Engineer: The target is PolyA polymerase from Bacillota, possibly a single domain of it: MKVQKKLKRKIEPVHFLKAVNRCKGEVVLTTLEGDCLNLKSTLSRYIFAVNVEQKEFPKSEVCFEEGDYDFIREYLI

The starting nanobody, numbered sequentially along its chain, is: QVQLVESGGGLVQAGGSLRLSCAASGYTSSIAARGWYRQAPGKERELVAGILNKSPAIYYADSVKGRFTISRDNAKNTVYLQMNSLKPEDTAVYYCAAADRRRPNLWYWGQGTQVTVSS

Co-folded model of the target and the binder:
């Protein structure tokens, strides 16, 4: 079952992405402009990591499998 | 299906410039991000630059910062890589790549274009 929650405003991107790597399912971030970033995809991860401080990412929605919540819950609202 | 067609590669002297183009056709609305990868002989393919389809987020590898500029023209479904101050170390096959919006393992790749920088 997929769950959708907002990303916290101030996160450490390397720590968050390590936690994403522990997830069994897809972890997809959707920006306010509507870009969908699969955070297990290399291209998307690099773009996310260097830009996470920009305003479009703090209000982004993160979609993931319910069973993966405990891996990433500390980064979500 | 998405097809990516690259152009602009070639042979150039060190210090010179080239502009690579990557035109996308087909179901281009499925694209979330586009980028340029390169692979030199005997090396792993590496991400050089990336750009989101809608947001103004860009990535550059440290080895090309300040010399390469990625840009997009969404009306033409085209991304560009302006390569300035080229070095022999930039010699590689350059691949345009696109990431699908929903499927993390679905990548679209161009055929590759050779860039050769002579000293």
């Amino acid at each position: 079952m997929k769950v959708q929650k907002k990303l916290k405003r101030k996160i450490e991107p390397v720590h968050f992405l390590k936690a994403v790597n522990r997830c069994k399912g897809e972890v997809v971030l959707t920006t306010l402009e509507g870009d969908c970033l699969n955070l297990k995809s290399t291209l998307s991860r690099y773009i996310f990591a260097v830009n996470v401080e920009q305003k479009e990412f703090p209000k982004s929605e993160v979609c993931f499998e319910e069973g993966d919540y405990d891996f990433i819950r500390e980064y979500l609202i | 299906q998405v097809q990516l067609v690259e152009s602009g590669g070639g042979l150039v002297q060190a210090g010179g410039s080239l502009r690579l183009s990557c035109a996308a056709s087909g179901y281009t609305s499925s694209i979330a991000a586009r980028g340029w990868y390169r692979q030199a002989p005997g090396k792993e393919r590496e991400l050089v630059a990336g750009i989101l389809n809608k947001s103004p987020a860009i990535y550059y590898a440290d080895s090309v910062k300040g010399r390469f500029t990625i840009s997009r023209d969404n009306a033409k479904n085209t991304v560009y890589l302006q390569m300035n101050s080229l070095k022999p170390e930039d010699t590689a096959v350059y691949y345009c790549a696109a990431a699908d919006r929903r499927r993390p393992n679905l990548w679209y790749w161009g055929q590759g274009t050779q860039v050769t920088v002579s000293s």

Analyst: All structures and binding effects here are computational predictions, with no experimental measurements behind them.

Engineer: What does R34Y/K54R/A99D do to the nanobody?

Analyst: Arg34 in CDR1 grazes target Leu43, Lys54 in CDR2 lies against target Glu33, Gly34 and Asp35, and Ala99 in CDR3 brushes target Ser41 and Leu43. Predicted affinity rises, making this candidate the parent sequence. Tyr34 and Arg54 keep the old contacts, while Asp99 hydrogen-bonds to target Ser41 and Ser44 and packs against Leu43. Binder Arg101 also gains a bond to the target's Gly34 backbone. A carboxylate suits serine hydroxyls, so Asp99 plausibly helps, though it is not tested alone.

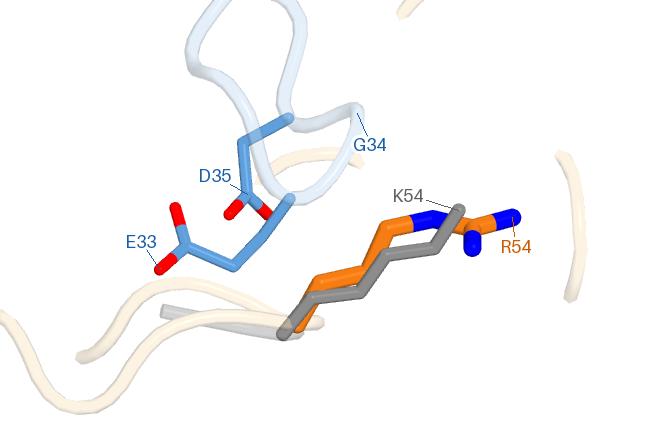
K54R beside target Glu33, Gly34 and Asp35, with the old side chain gray, the new one orange and the target blue. Only one of the repeated predictions is pictured each time, with dashes for its possible hydrogen bonds; the description keeps to bonds found in a majority of the models.

Engineer: How about A33S/N53R/A57L?

Analyst: Binder Ala33 rests on target Leu43, Asn53 makes a backbone hydrogen bond with target Asp35, and Ala57 meets target Asn51. The modelled interface deteriorates. Ser33 keeps its contact and Leu57 adds target Phe57, but Arg53 loses the Asp35 bond, which may outweigh the added packing.

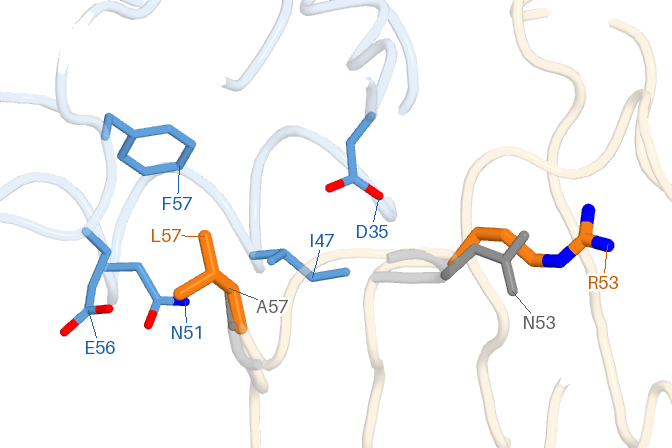
A57L and N53R with target Asp35, Asn51 and Phe57.

Engineer: And R54Q/S55N/P104Y?

Analyst: Arg54 covers target Glu33 through Asp35, Ser55 hydrogen-bonds to Asp35, and Pro104 touches target Glu26. The predicted effect is negative, despite new bonds from Asn55 to target Glu33 and Glu56 and from Tyr104's backbone to target Asn38. Giving up a positive charge and the serine's side-chain bond beside this acidic patch may cost more.

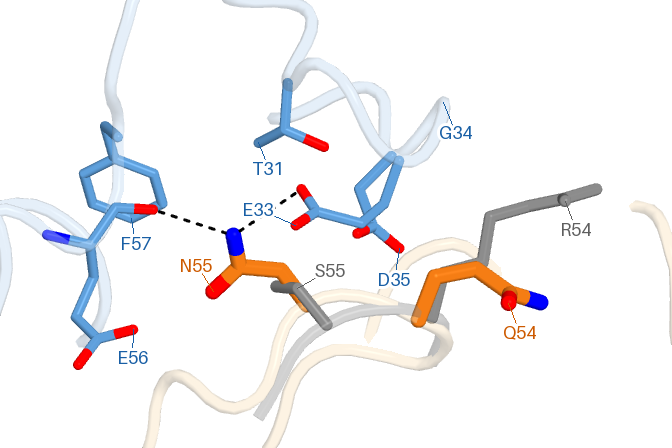
S55N and R54Q near target Glu33, Asp35 and Glu56.

Engineer: What happens with G35R/N53K/S55G?

Analyst: Binder Gly35 sits at the edge of target Leu43, while Asn53 and Ser55 both bond to target Asp35. Predicted affinity falls sharply, and no reliable binding mode emerges. Arginine may be too bulky for the glycine's place, and glycine at 55 lacks the bonding hydroxyl.

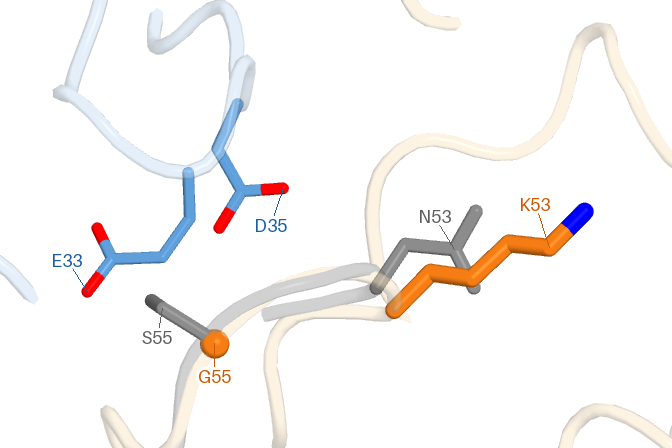
S55G and N53K beside target Glu33 and Asp35.

Engineer: Where does G50Q/Y59F/N105D lead?

Analyst: Gly50 lightly contacts target Leu43 and Ile47, Tyr59 lies along the target helix at Tyr46, Ile47 and Val50, and Asn105 grazes target Asn38. The predicted effect is strongly negative. The complex is too uncertain to read contacts from, but glutamine could crowd that hydrophobic surface.

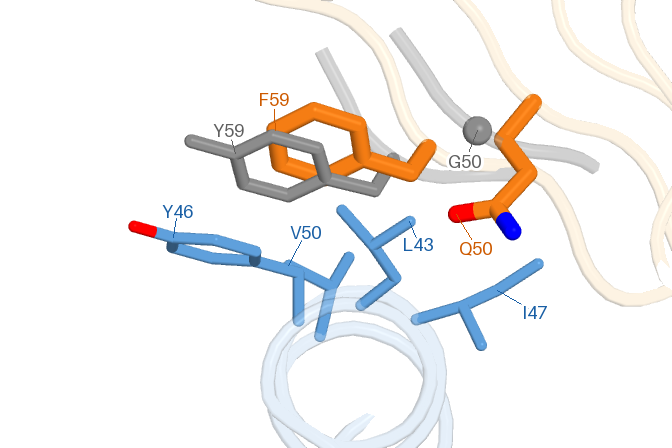
Y59F and G50Q with target Leu43, Tyr46, Ile47 and Val50.

Engineer: What about L52Q/Y59H/P104T?

Analyst: Leu52 nestles among target Asp35, Leu37, Ile47 and Phe57, Tyr59 covers the helix, and Pro104 meets target Glu26. The modelled interface deteriorates badly, leaving no dependable placement. More polar side chains at 52 and 59 probably suit their largely greasy surroundings poorly.

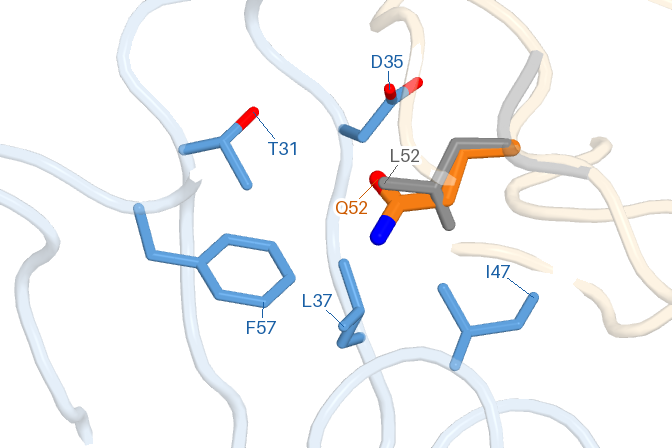
L52Q among target Asp35, Leu37, Ile47 and Phe57.

Engineer: How does S55P/D99W/R101L fare?

Analyst: Ser55 bonds to target Asp35, Asp99 to target Ser41 and Ser44, and Arg101 to the target's Gly34 backbone while resting on Cys36. Predicted affinity drops steeply, with the docking unresolved. All these substitutions remove hydrogen-bonding groups, a likely shared cause.

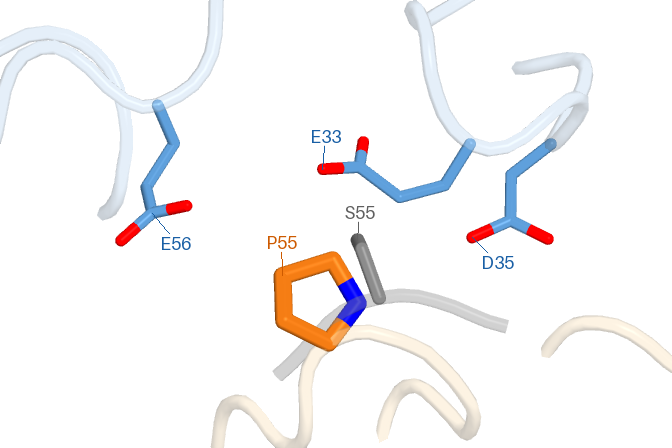
S55P near target Glu33, Asp35 and Glu56.

Engineer: And G35E/G50L/A57V?

Analyst: Both binder glycines lie just within reach of target Leu43, and Ala57 touches target Asn51. Here the predicted effect is heavily negative, and the nanobody finds no convincing position. The glycines may leave room that the target helix needs.

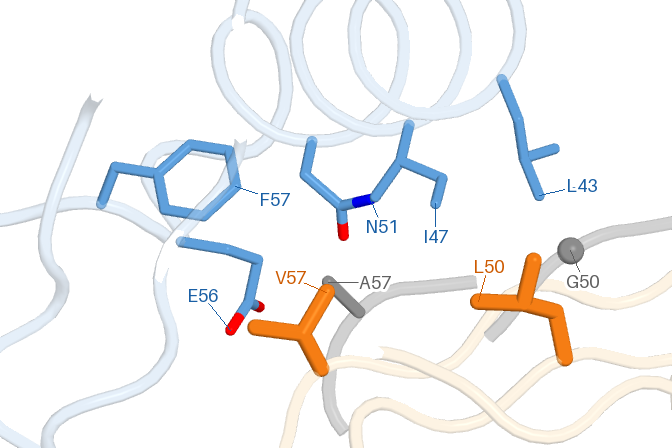
A57V and G50L with target Leu43, Ile47 and Asn51.

Engineer: What does S55G/Y59F/D99G give?

Analyst: Ser55 holds target Asp35, Tyr59 lines the helix, and Asp99 holds the target serines. Predicted affinity falls a long way. Phe59 preserves the helix contacts, but Gly99 has no lasting contact, Gly55 keeps only its backbone bond, and binder Asn53 lets go of Asp35. The lost polar contacts seem the likelier explanation.

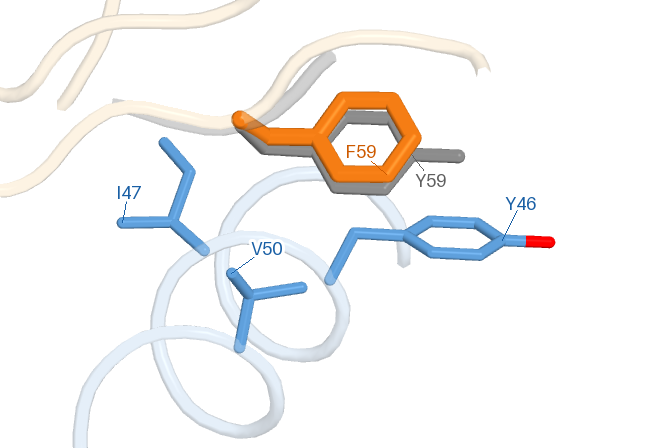
Y59F against target Tyr46, Ile47 and Val50.

Engineer: What about Y34R/I58T/D99A?

Analyst: Binder Tyr34 skims target Leu43, Ile58 bonds through its backbone to target Asn51, and Asp99 engages Ser41 and Ser44. The modelled interface deteriorates markedly. Arg34 and Thr58 retain those contacts, whereas Ala99 cannot bond to the serines, and binder Ser55 loses a bond to target Asp35. This again suggests that the aspartate matters.

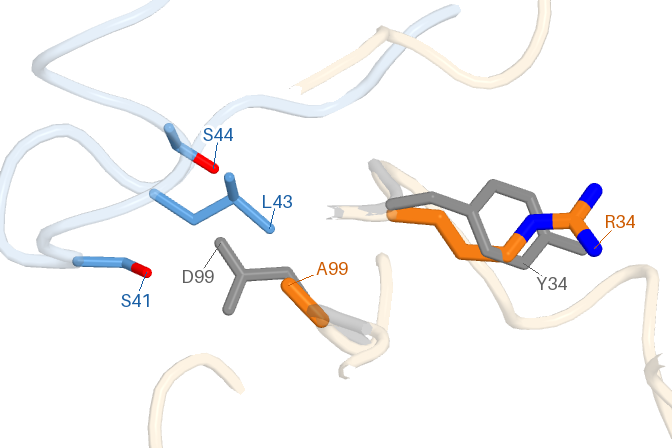
D99A and Y34R with target Ser41, Leu43 and Ser44.

Engineer: And P56G/I58T/D99L?

Analyst: Pro56 brushes target Glu56, Ile58 bonds to target Asn51, and Asp99 pairs with the serines. A large negative effect is predicted. Thr58 keeps its bond, Gly56 loses contact, and binder Asn53 releases target Asp35. Leu99 merely rests on Ser41, so similar size apparently cannot replace the carboxylate.

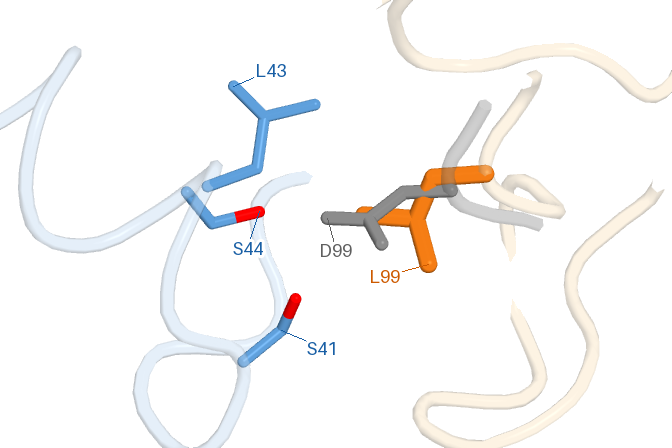
D99L beside target Ser41, Leu43 and Ser44.

Engineer: How does N53R/I58T/N105S compare?

Analyst: Asn53 and Ile58 make backbone bonds with target Asp35 and Asn51 respectively, and Asn105 just reaches target Asn38. Predicted affinity falls. Thr58 holds on and Ser105 loses contact. Arg53 again forfeits the Asp35 bond, while binder Ser55 and Arg101 also shed bonds, suggesting a looser grip on that target strand.

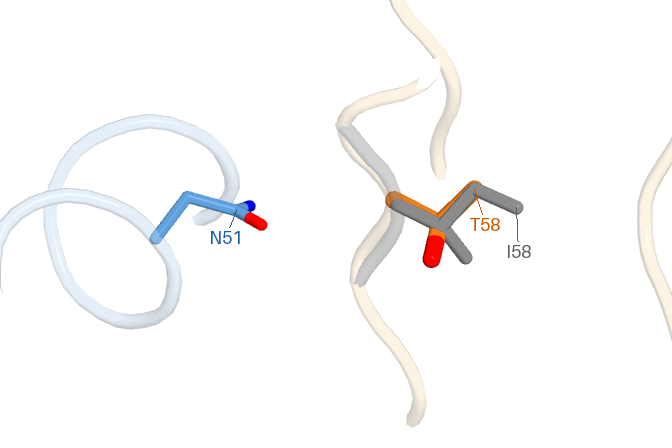
I58T next to target Asn51.

Engineer: What comes of I51V/I58V/R101K?

Analyst: Binder Ile51 grazes target Ile47, Ile58 bonds to target Asn51, and Arg101 engages target Gly34 and Cys36. The modelled interface deteriorates. The valines keep their contacts, but Lys101 retains only Cys36. Arginine's longer reach and guanidinium group may be what secures the Gly34 bond.

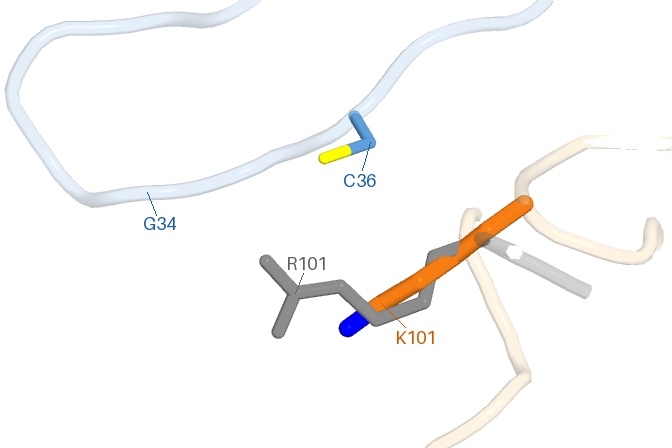
R101K with target Gly34 and Cys36.

Engineer: And L52I/A57E/I58G?

Analyst: Leu52 sits against target Leu37, Ile47 and their neighbours, while Ala57 and Ile58 meet target Asn51. Predicted affinity falls greatly, and no trustworthy arrangement remains. Isoleucine's branching, an acid near target Glu56 or a floppier backbone could each contribute.

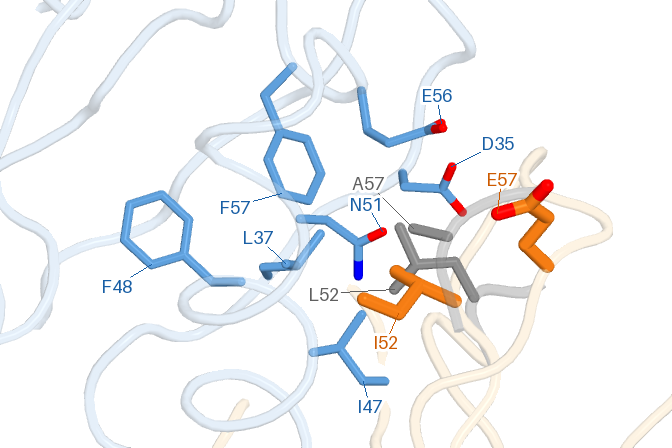
L52I and A57E laid onto the earlier design's pose, near target Leu37, Ile47, Asn51 and Glu56.

Engineer: What about G35Q/D99E/P104D?

Analyst: Binder Gly35 borders target Leu43, Asp99 bonds to the target serines, and Pro104 touches target Glu26. The predicted effect is severely negative, with the binding geometry uncertain. Gln35 may crowd the site, Glu99 may overreach, and Asp104 could repel Glu26.

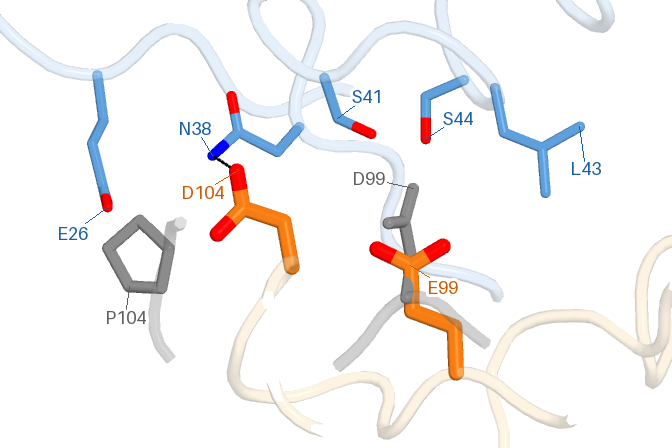
D99E and P104D with target Glu26, Ser41 and Ser44.

Engineer: How about L52G/D99P/N105H?

Analyst: Leu52 fills the space by target Leu37 and Ile47, Asp99 holds the serines, and Asn105 skims target Asn38. The modelled interface deteriorates drastically, and no credible complex forms. Removing both hydrophobic packing and the carboxylate is the probable cause.

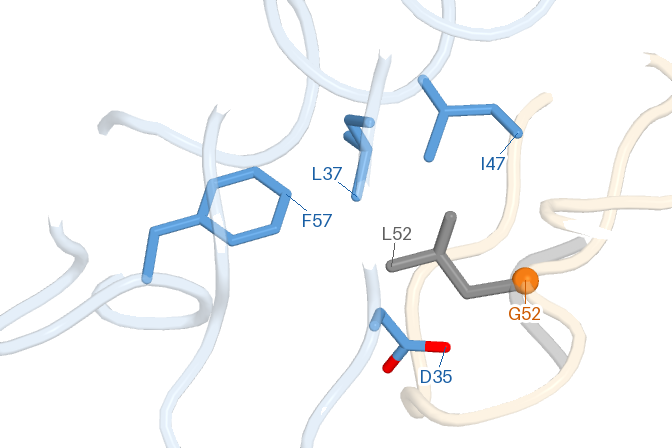
L52G laid onto the earlier design's pose, among target Asp35, Leu37, Ile47 and Phe57.

Engineer: What does A57L/N105S/W107S do?

Analyst: Ala57 touches target Asn51, Asn105 grazes target Asn38, and Trp107 rests on target Leu43. Predicted affinity rises substantially, and this candidate becomes the parent sequence. Leu57 adds target Phe57, Ser105 brushes target Glu26 and Asn38, and Ser107 makes no sustained contact. Binder Asn53 and Arg54 lose their bonds to target Asp35, and Arg54 leaves Glu33. The leucine's packing may help, but A57L and N105S each appeared in a poorer candidate, both times with N53R. The contacts do not fully explain the gain.

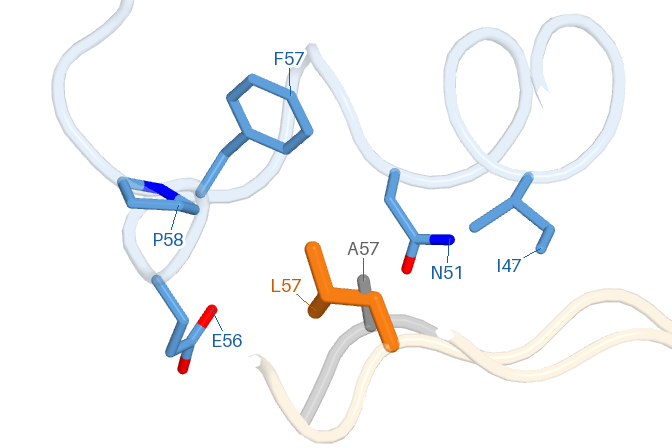
A57L near target Asn51 and Phe57.

Engineer: And I51S/L52D/R54Q on that parent sequence?

Analyst: Ile51 skims target Ile47, Leu52 packs against target Asp35, Leu37 and Ile47, and Arg54 lies on target Gly34 and Asp35. Predicted affinity falls considerably. The nanobody shifts, with Asp52 bonding to target Ser44 and Gln54 pairing backbones with target Cys36. Binder Asp99 trades Ser44 for target Thr42's backbone, and Ser55 and Arg101 lose bonds. A charge in the hydrophobic patch plausibly forces this rearrangement.

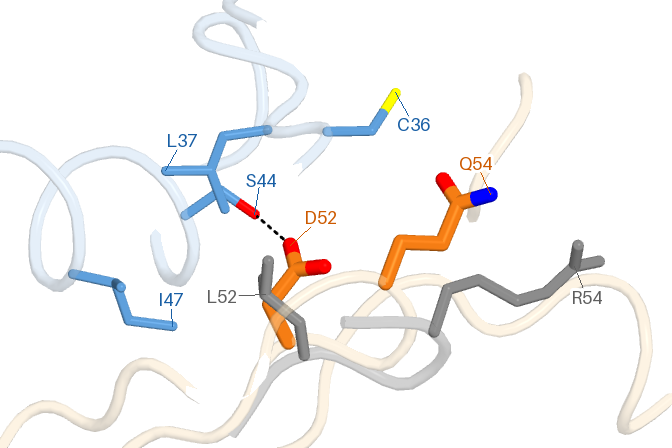
L52D and R54Q with the old binder laid onto the new pose, near target Cys36, Leu37, Ser44 and Ile47.

Engineer: Which design is best overall?

Analyst: The one carrying R34Y/K54R/A57L/A99D/N105S/W107S, with a confidently modelled interface and predicted affinity far above the start: QVQLVESGGGLVQAGGSLRLSCAASGYTSSIAAYGWYRQAPGKERELVAGILNRSPLIYYADSVKGRFTISRDNAKNTVYLQMNSLKPEDTAVYYCAADDRRRPSLSYWGQGTQVTVSS

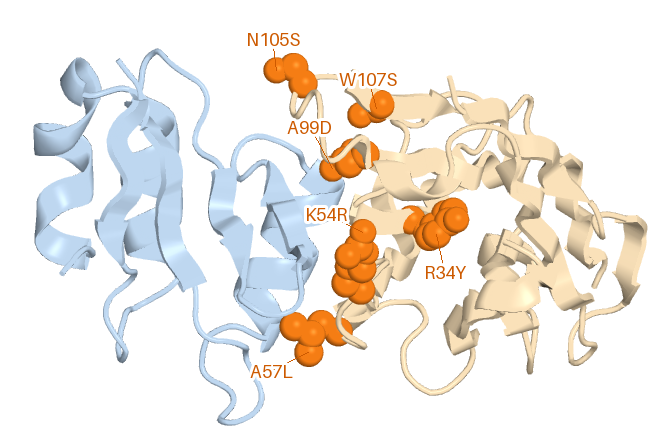
The final complex, with the target pale blue, the binder pale orange and side chains that differ from the start as orange spheres.

Engineer: What does this target want from a binder?

Analyst: The predictions favor hydrophobic cover for the target's helix and nearby Leu37 and Phe57: binder Ala33 and framework Leu47 on Leu43, Leu52 on Leu37 and Ile47, Tyr59 along Tyr46, Ile47 and Val50, and Leu57 on Phe57. Around that, they favor a short acid at 99 for target Ser41 and Ser44, serine at 55 and arginine at 54 by target Asp35, and arginine at 101 for the target's Gly34 backbone. The backbones of binder Ile58 and Pro104 bond to target Asn51 and Asn38.

Since every candidate combines substitutions, individual preferences remain inferences. The predictions disfavor enlarging binder Gly35 or Gly50, placing a long basic residue at 53, and replacing Leu52 or Asp99, even with close relatives.